# Designing a nanobody against a Streptomyces DUF3846 domain-containing protein

Target, the DUF3846 domain-containing protein (possibly one domain of it): MPATNLALVIRPDASFDVIDWPEEMRSTLYTLYTALRCDHVDVVDVSPELSMWLDGSGITIGVPIDVPATKLYAVANGRAHQFYYGTVVITGGVDRHGDTIGLTREQCEMVLGMIGIEIPEIPHQHTK

Starting nanobody binder, numbered sequentially rather than by an antibody scheme: EVQLVESGGGLVQAGGSLRLSCVASGITLYSRAMAWYRQPPGNERDWVATIYRTMTFYADSVKGRFTVSRDNAKNTLYLQMNSLEPEDTATYYCWDFKTDIWGQGTLVTVSS

Co-folded model of the target and the binder:
Amino acid sequence: MPATNLALVIRPDASFDVIDWPEEMRSTLYTLYTALRCDHVDVVDVSPELSMWLDGSGITIGVPIDVPATKLYAVANGRAHQFYYGTVVITGGVDRHGDTIGLTREQCEMVLGMIGIEIPEIPHQHTK
Amino acid sequence: EVQLVESGGGLVQAGGSLRLSCVASGITLYSRAMAWYRQPPGNERDWVATIYRTMTFYADSVKGRFTVSRDNAKNTLYLQMNSLEPEDTATYYCWDFKTDIWGQGTLVTVSS
Repeated sequence: MPATNLALVIRPDASFDVIDWPEEMRSTLYTLYTALRCDHVDVVDVSPELSMWLDGSGITIGVPIDVPATKLYAVANGRAHQFYYGTVVITGGVDRHGDTIGLTREQCEMVLGMIGIEIPEIPHQHTK
Repeated sequence: EVQLVESGGGLVQAGGSLRLSCVASGITLYSRAMAWYRQPPGNERDWVATIYRTMTFYADSVKGRFTVSRDNAKNTLYLQMNSLEPEDTATYYCWDFKTDIWGQGTLVTVSS
């Protein structure tokens, strides 16, 4: 069974980082707080196998839309009822104990591929 | 020149099954997020399922009854529809997320 030891940080500018998802569940909140630069988190179920974590403050004023994250939700659910703002972290789902698991390498590659399908790719290709 | 051509629609009794096909040209399906949508008569298009490589996603209304799959050798996307209900009556479209190109659609009519 492939290791579920990764998470994926996705930012509004479409930059990303692959980070370690800790084996110890005590460390998972610290990982999220550090990556999201917040002290409270919310979770959105993208699918049974993918969770999206974001700043739980609810503050969106001056925070850019995370188009890649919004797109990931729409691809997995056919539509997004709302925009998602700021940095997000993608993890796996939950294990049989209800604990959040990380992503496999293959899952990271798949999510990155889906995000890279993006986004009206268009203006800079046609304006050069 | 991306082209998507759906087929396999028809009239089926409630509880029956159909398999739809979407043959693609101009793209390699494995590297694409591809989706099935449906448009019931007089309604907007509704999302049905998405596939990207080995990941699949389903609308709640079809989960457990429909299966999306792909045959890479034939560059063909499939939608296996089981336990069909009259509310599944719609024109079914395949869609390429990257190019925003739709097929022409294939009509599925489920009779009670």

All structures and outcomes here are computed predictions, untested by experiment.

## Design 1: Arg32→Leu/Thr50→Asn

Problem: Binder Arg32 in CDR1 makes no lasting target contact, while Thr50 in CDR2 rests against target Val75 and hydrogen-bonds to its backbone. How would you describe the impact of Arg32→Leu/Thr50→Asn on binding?

Solution: Strongly negative, most likely. No reliable pose emerges, so the starting nanobody remains the template, the best design so far. Asparagine may fit poorly against target Val75, although either swap could be responsible.

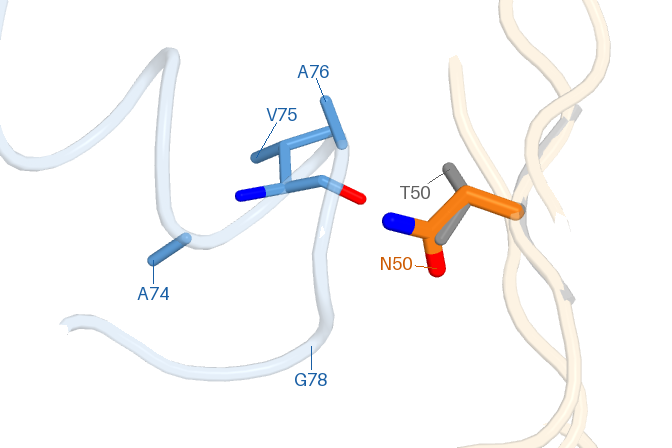
Thr50→Asn is overlaid on the earlier pose, with the old side chain gray, the new one orange and target Ala74, Val75, Ala76 and Gly78 blue. In every panel, a dashed line is a polar contact in that particular model; the text counts only contacts that most of the models share.

## Design 2: Phe57→Thr/Lys98→His

Problem: Binder Phe57 in CDR2 nestles against target Ser47, Leu50, Ala76 and Met114. Binder Lys98 in CDR3 grazes target Ile117. Would you expect Phe57→Thr/Lys98→His to destabilise the complex?

Solution: Yes, it is predicted to be greatly destabilised, with no dependable binding arrangement. Threonine may be too small to replace the ring, though the histidine's effect cannot be separated out.

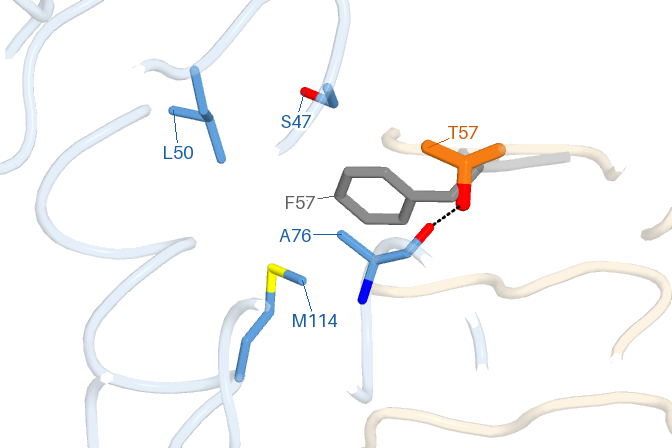
Phe57→Thr is shown with target Ser47, Leu50, Ala76 and Met114.

## Design 3: Tyr52→Lys

Problem: Binder Tyr52 in CDR2 lies across target Met110, Gly113 and Met114, all helical, and reaches Ile117. What verdict describes the binding consequence of Tyr52→Lys?

Solution: Decline. The predicted loss is large, and the binder cannot be placed reliably. A charged, flexible chain probably suits this nonpolar surface less than a flat ring does.

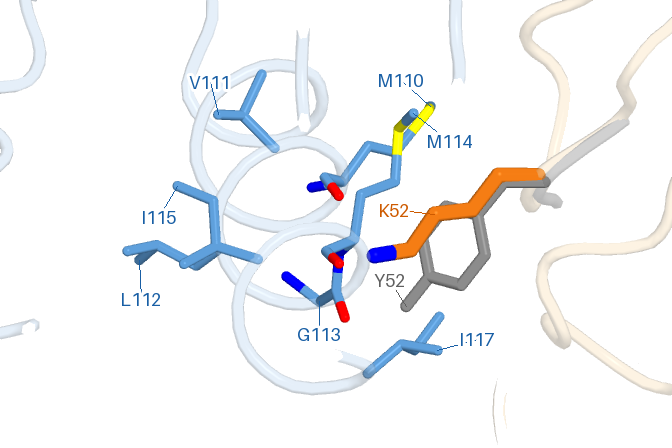
Tyr52→Lys is overlaid on the earlier pose near target Met110, Gly113, Met114 and Ile117.

## Design 4: Tyr52→Arg

Problem: Arginine offers a flat, charged tip where binder Tyr52 covers target Met110, Gly113, Met114 and Ile117. Does Tyr52→Arg weaken binding?

Solution: Yes, severely, according to the prediction, and no trustworthy pose remains. Flatness alone seems insufficient, perhaps because burying a charge against methionines is costly.

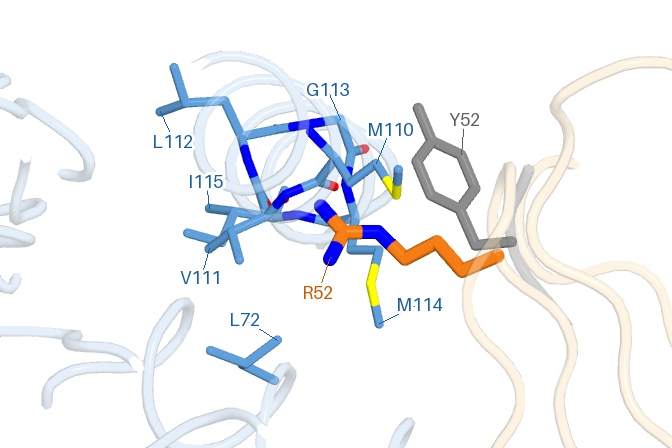
Tyr52→Arg is overlaid on the earlier pose near target Met110, Gly113 and Met114.

## Design 5: Tyr52→Ile/Thr54→Ile

Problem: Binder Tyr52 covers that same helical patch, while its CDR2 neighbour Thr54 brushes target Glu106 and Met110. What impact would Tyr52→Ile/Thr54→Ile have on binding?

Solution: A strongly negative one is predicted, with the binder's placement unresolved. Branched isoleucine, though nonpolar, may lack the ring's broad surface, but added bulk at position 54 could also contribute.

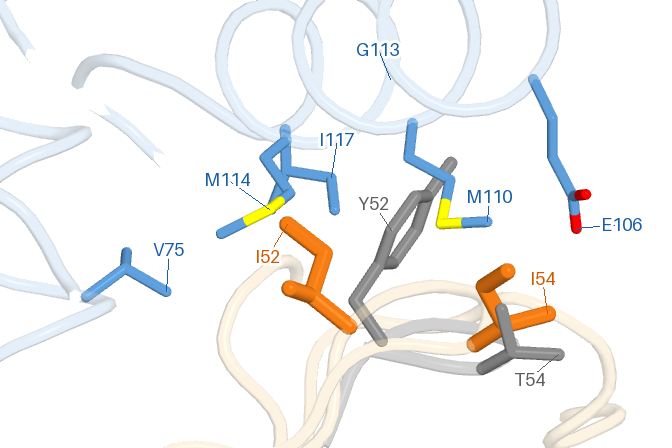
Tyr52→Ile/Thr54→Ile is overlaid on the earlier pose near target Glu106, Met110, Gly113 and Met114.

## Design 6: Phe97→Trp/Lys98→Asn

Problem: In CDR3, binder Phe97 leans on target Lys71 and Val75, and binder Lys98 skims target Ile117. Would you expect Phe97→Trp/Lys98→Asn to destabilise the complex?

Solution: No, it is predicted to be stabilised, and this design becomes the template. Trp97 meets target Ala74, Val75 and Gly78, Asn98 just reaches target Lys71, and binder Met55 leaves target Leu50. The larger ring may cover the helix end better, but neither swap can be credited alone.

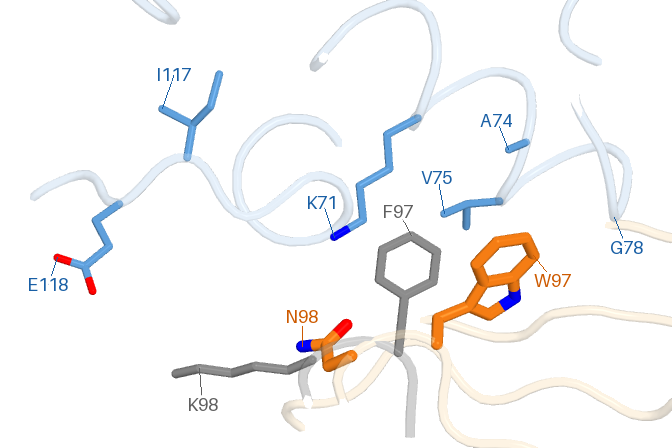
Phe97→Trp/Lys98→Asn is shown with target Lys71, Ala74, Val75, Gly78 and Ile117.

## Design 7: Tyr52→Thr

Problem: Binder Tyr52 now contacts target Met110, Gly113 and Met114. What does Tyr52→Thr mean for binding?

Solution: Decline. Modelled binding falls steeply, leaving no credible pose. Threonine is uncharged but probably too short to span the patch.

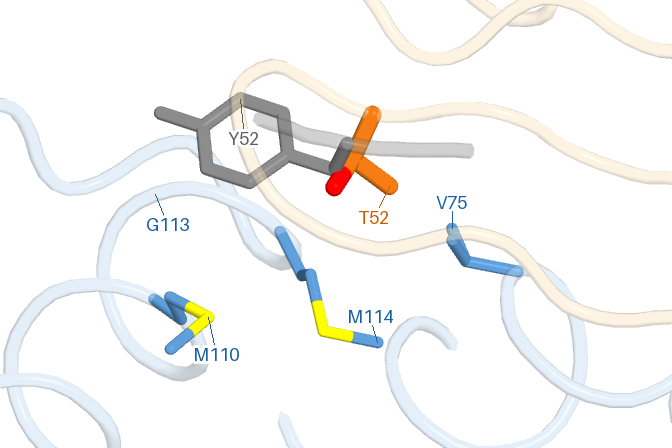
Tyr52→Thr is shown with target Val75, Met110, Gly113 and Met114.

## Design 8: Thr54→Val

Problem: Binder Thr54 lightly touches target Glu106 and Met110. Does Thr54→Val, which trades a hydroxyl for a methyl, weaken binding?

Solution: Yes, it is predicted to. Val54 settles against target Met110, but binder Arg53 loses that residue and binder Met55 loses target Gln107. One closer contact apparently comes at its neighbours' expense.

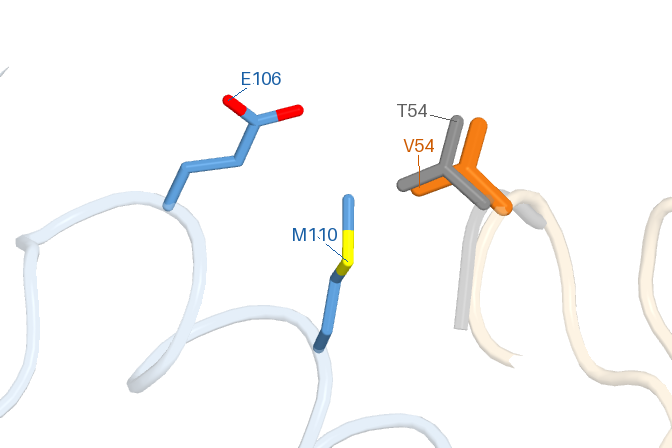
Thr54→Val is shown with target Glu106 and Met110.

## Design 9: Phe57→Tyr

Problem: Binder Phe57 sits among target Ser47, Leu50, Ala76 and Met114. How would you describe the impact of Phe57→Tyr on binding?

Solution: Very negative, the prediction suggests, with no convincing pose. The only addition is a hydroxyl, which may find neither room nor a hydrogen-bond partner in this largely nonpolar site.

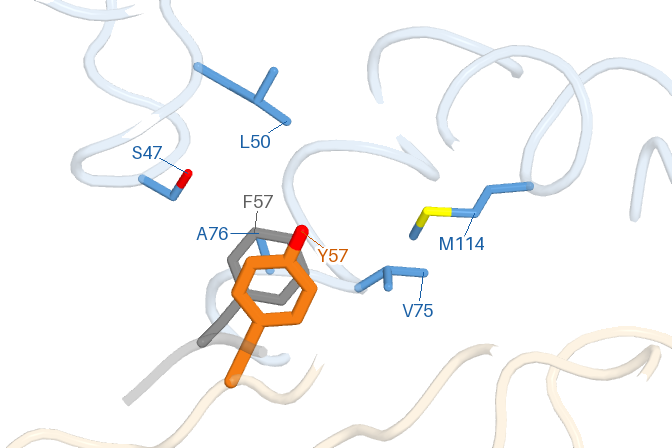
Phe57→Tyr is shown with target Ser47, Leu50, Val75, Ala76 and Met114.

## Design 10: Thr50→Val

Problem: Binder Thr50 touches target Val75 and hydrogen-bonds to its backbone. Would you expect Thr50→Val to destabilise the complex?

Solution: Yes, the computed complex is severely destabilised and its geometry uncertain. Valine has nearly threonine's shape without the hydroxyl, which points to the lost hydrogen bond as the cause.

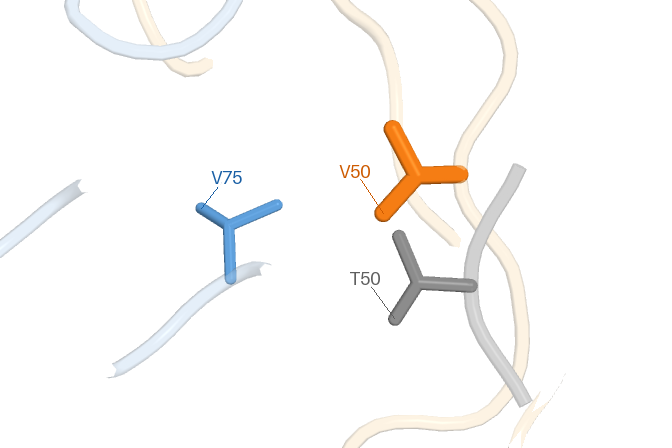
Thr50→Val is shown with target Val75.

## Design 11: Asp100→Glu

Problem: Binder Asp100 in CDR3 has no persistent target contact. Which word sums up the binding consequence of Asp100→Glu?

Solution: Improvement, as predicted binding goes, so Glu100 joins the template. It keeps the negative charge on a longer chain and still makes no lasting contact with the target. The contacts do not explain the gain.

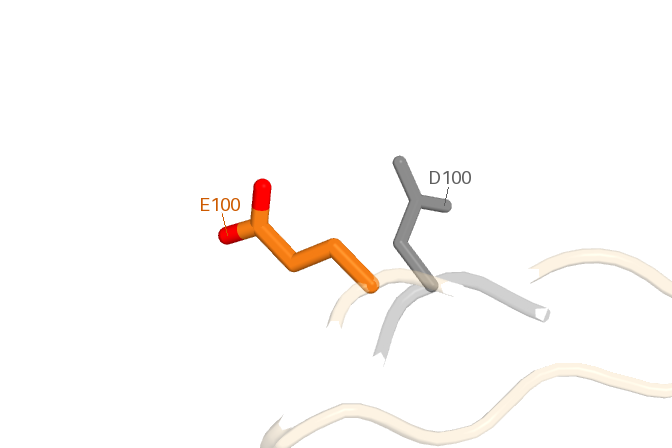
Asp100→Glu is shown with no target residue close enough to draw.

## Design 12: Phe57→Trp

Problem: In this template, binder Phe57 touches target Ser47, Ala76 and Met114. Does Phe57→Trp weaken binding?

Solution: Yes, predicted binding drops sharply, and no pose can be trusted. The double ring may be too bulky in these surroundings.

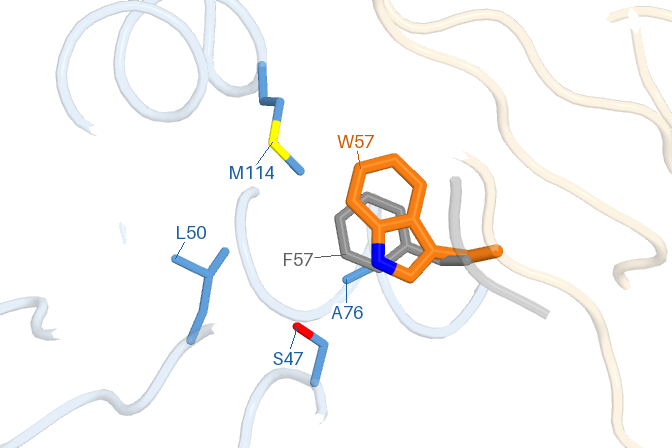
Phe57→Trp is shown with target Ser47, Leu50, Ala76 and Met114.

## Design 13: Arg32→Asn

Problem: Binder Arg32 has no regular partner on the target. What impact would Arg32→Asn have on binding?

Solution: A positive one is predicted, and Asn32 enters the template. It has no regular partner either, and binder Trp97 loses target Gly78, so the contacts offer no explanation. An indirect effect of charge or loop shape is possible.

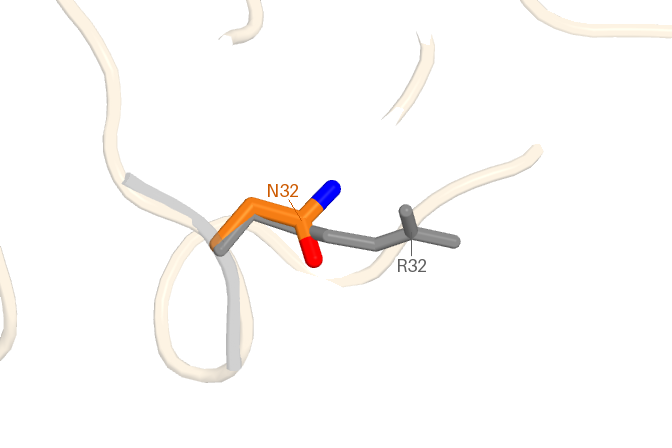
Arg32→Asn is shown with no target residue near enough to include.

## Design 14: Tyr52→Leu/Phe57→Trp

Problem: Binder Tyr52 covers target Met110, Gly113 and Met114, while binder Phe57 meets target Ser47, Leu50, Ala76 and Met114. Would you expect Tyr52→Leu/Phe57→Trp to destabilise the complex?

Solution: Yes, the modelled complex is less stable. Leu52 keeps both target methionines but misses Gly113. Trp57 hydrogen-bonds to target Ser47 and touches Ser47, Val75 and Ala76, giving up Leu50 and Met114. Binder Met55 also loses target Gln107.

Unlike in design 12, tryptophan yields a pose, perhaps because leucine makes room, although the template has changed too. The new hydrogen bond apparently cannot repay the lost packing.

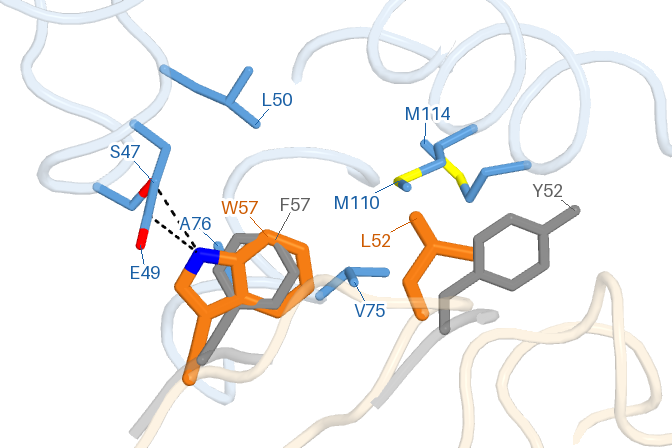
Tyr52→Leu/Phe57→Trp is shown with target Ser47, Leu50, Val75, Ala76, Met110 and Met114.

## Design 15: Thr28→Asp

Problem: Binder Thr28 in CDR1 makes no sustained target contact. What is the binding consequence of Thr28→Asp?

Solution: None. Predicted binding is about the same, so the template keeps Thr28. Binder Met55 picks up target Met114, but Asp28 stays off the interface, where its charge probably matters little.

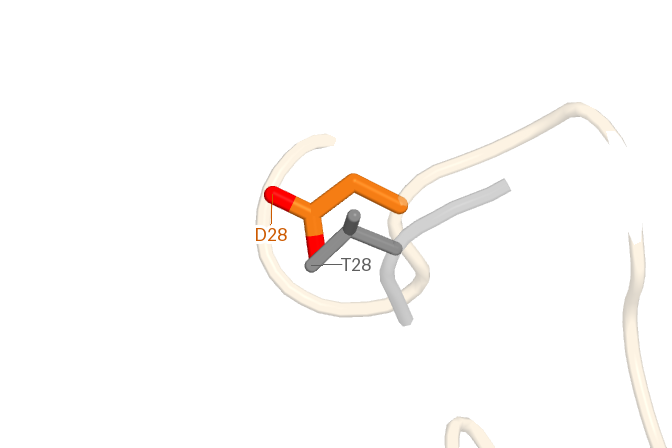
Thr28→Asp is shown with no target residue within drawing range.

## Design 16: Ser31→Lys/Trp97→Phe

Problem: Binder Ser31 in CDR1 has no consistent target contact, while Trp97 rests on target Ala74 and Val75. Does Ser31→Lys/Trp97→Phe weaken binding?

Solution: Yes, a large loss is predicted. Phe97 retains only target Val75, and Lys31 gains no lasting contact. The smaller ring may cover too little, consistent with design 6, but the added charge could also be responsible.

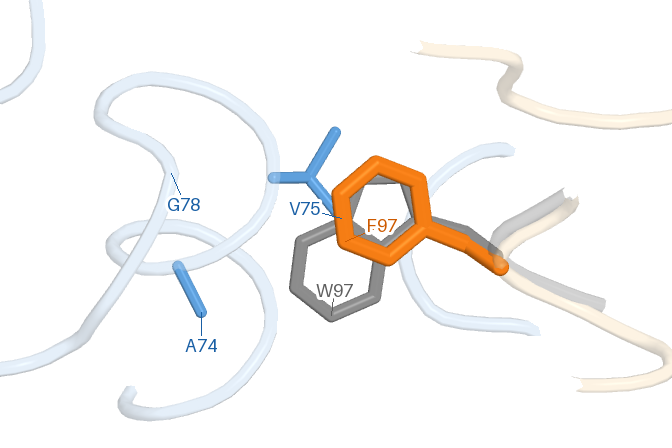
Trp97→Phe is shown with target Ala74, Val75 and Gly78.

## What this target wants from a binder

The best overall is design 13: EVQLVESGGGLVQAGGSLRLSCVASGITLYSNAMAWYRQPPGNERDWVATIYRTMTFYADSVKGRFTVSRDNAKNTLYLQMNSLEPEDTATYYCWDWNTEIWGQGTLVTVSS

It carries Arg32→Asn/Phe97→Trp/Lys98→Asn/Asp100→Glu and is predicted to bind far better than the starting nanobody, with moderate confidence in the modelled interface.

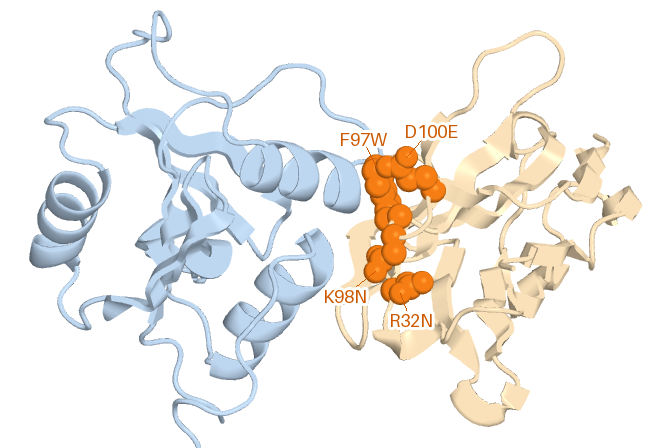
The final complex shows the target in pale blue and the binder in pale orange, with side chains that differ from the start as orange spheres.

The predictions favour mostly nonpolar packing around target Val75, Ala76, Met110 and Met114, anchored by hydrogen bonds to the target backbone. In the binder's CDR2, that means threonine's hydroxyl at position 50, tyrosine's broad ring at 52 and phenylalanine's plain ring at 57. Thr54 seems to help Arg53 and Met55 stay against the target helix. Framework Tyr37 hydrogen-bonds to target Gly78, and binder Trp47 covers target Ala76 to Gly78, though neither is varied here.

In CDR3, the predictions favour a large aromatic, Trp97, together with Asn98. They also prefer Asn32 and Glu100, for reasons the contacts leave open. They argue against charged or smaller side chains at binder position 52, resizing the ring or adding a hydroxyl at 57, and removing the hydroxyl at 50 or 54.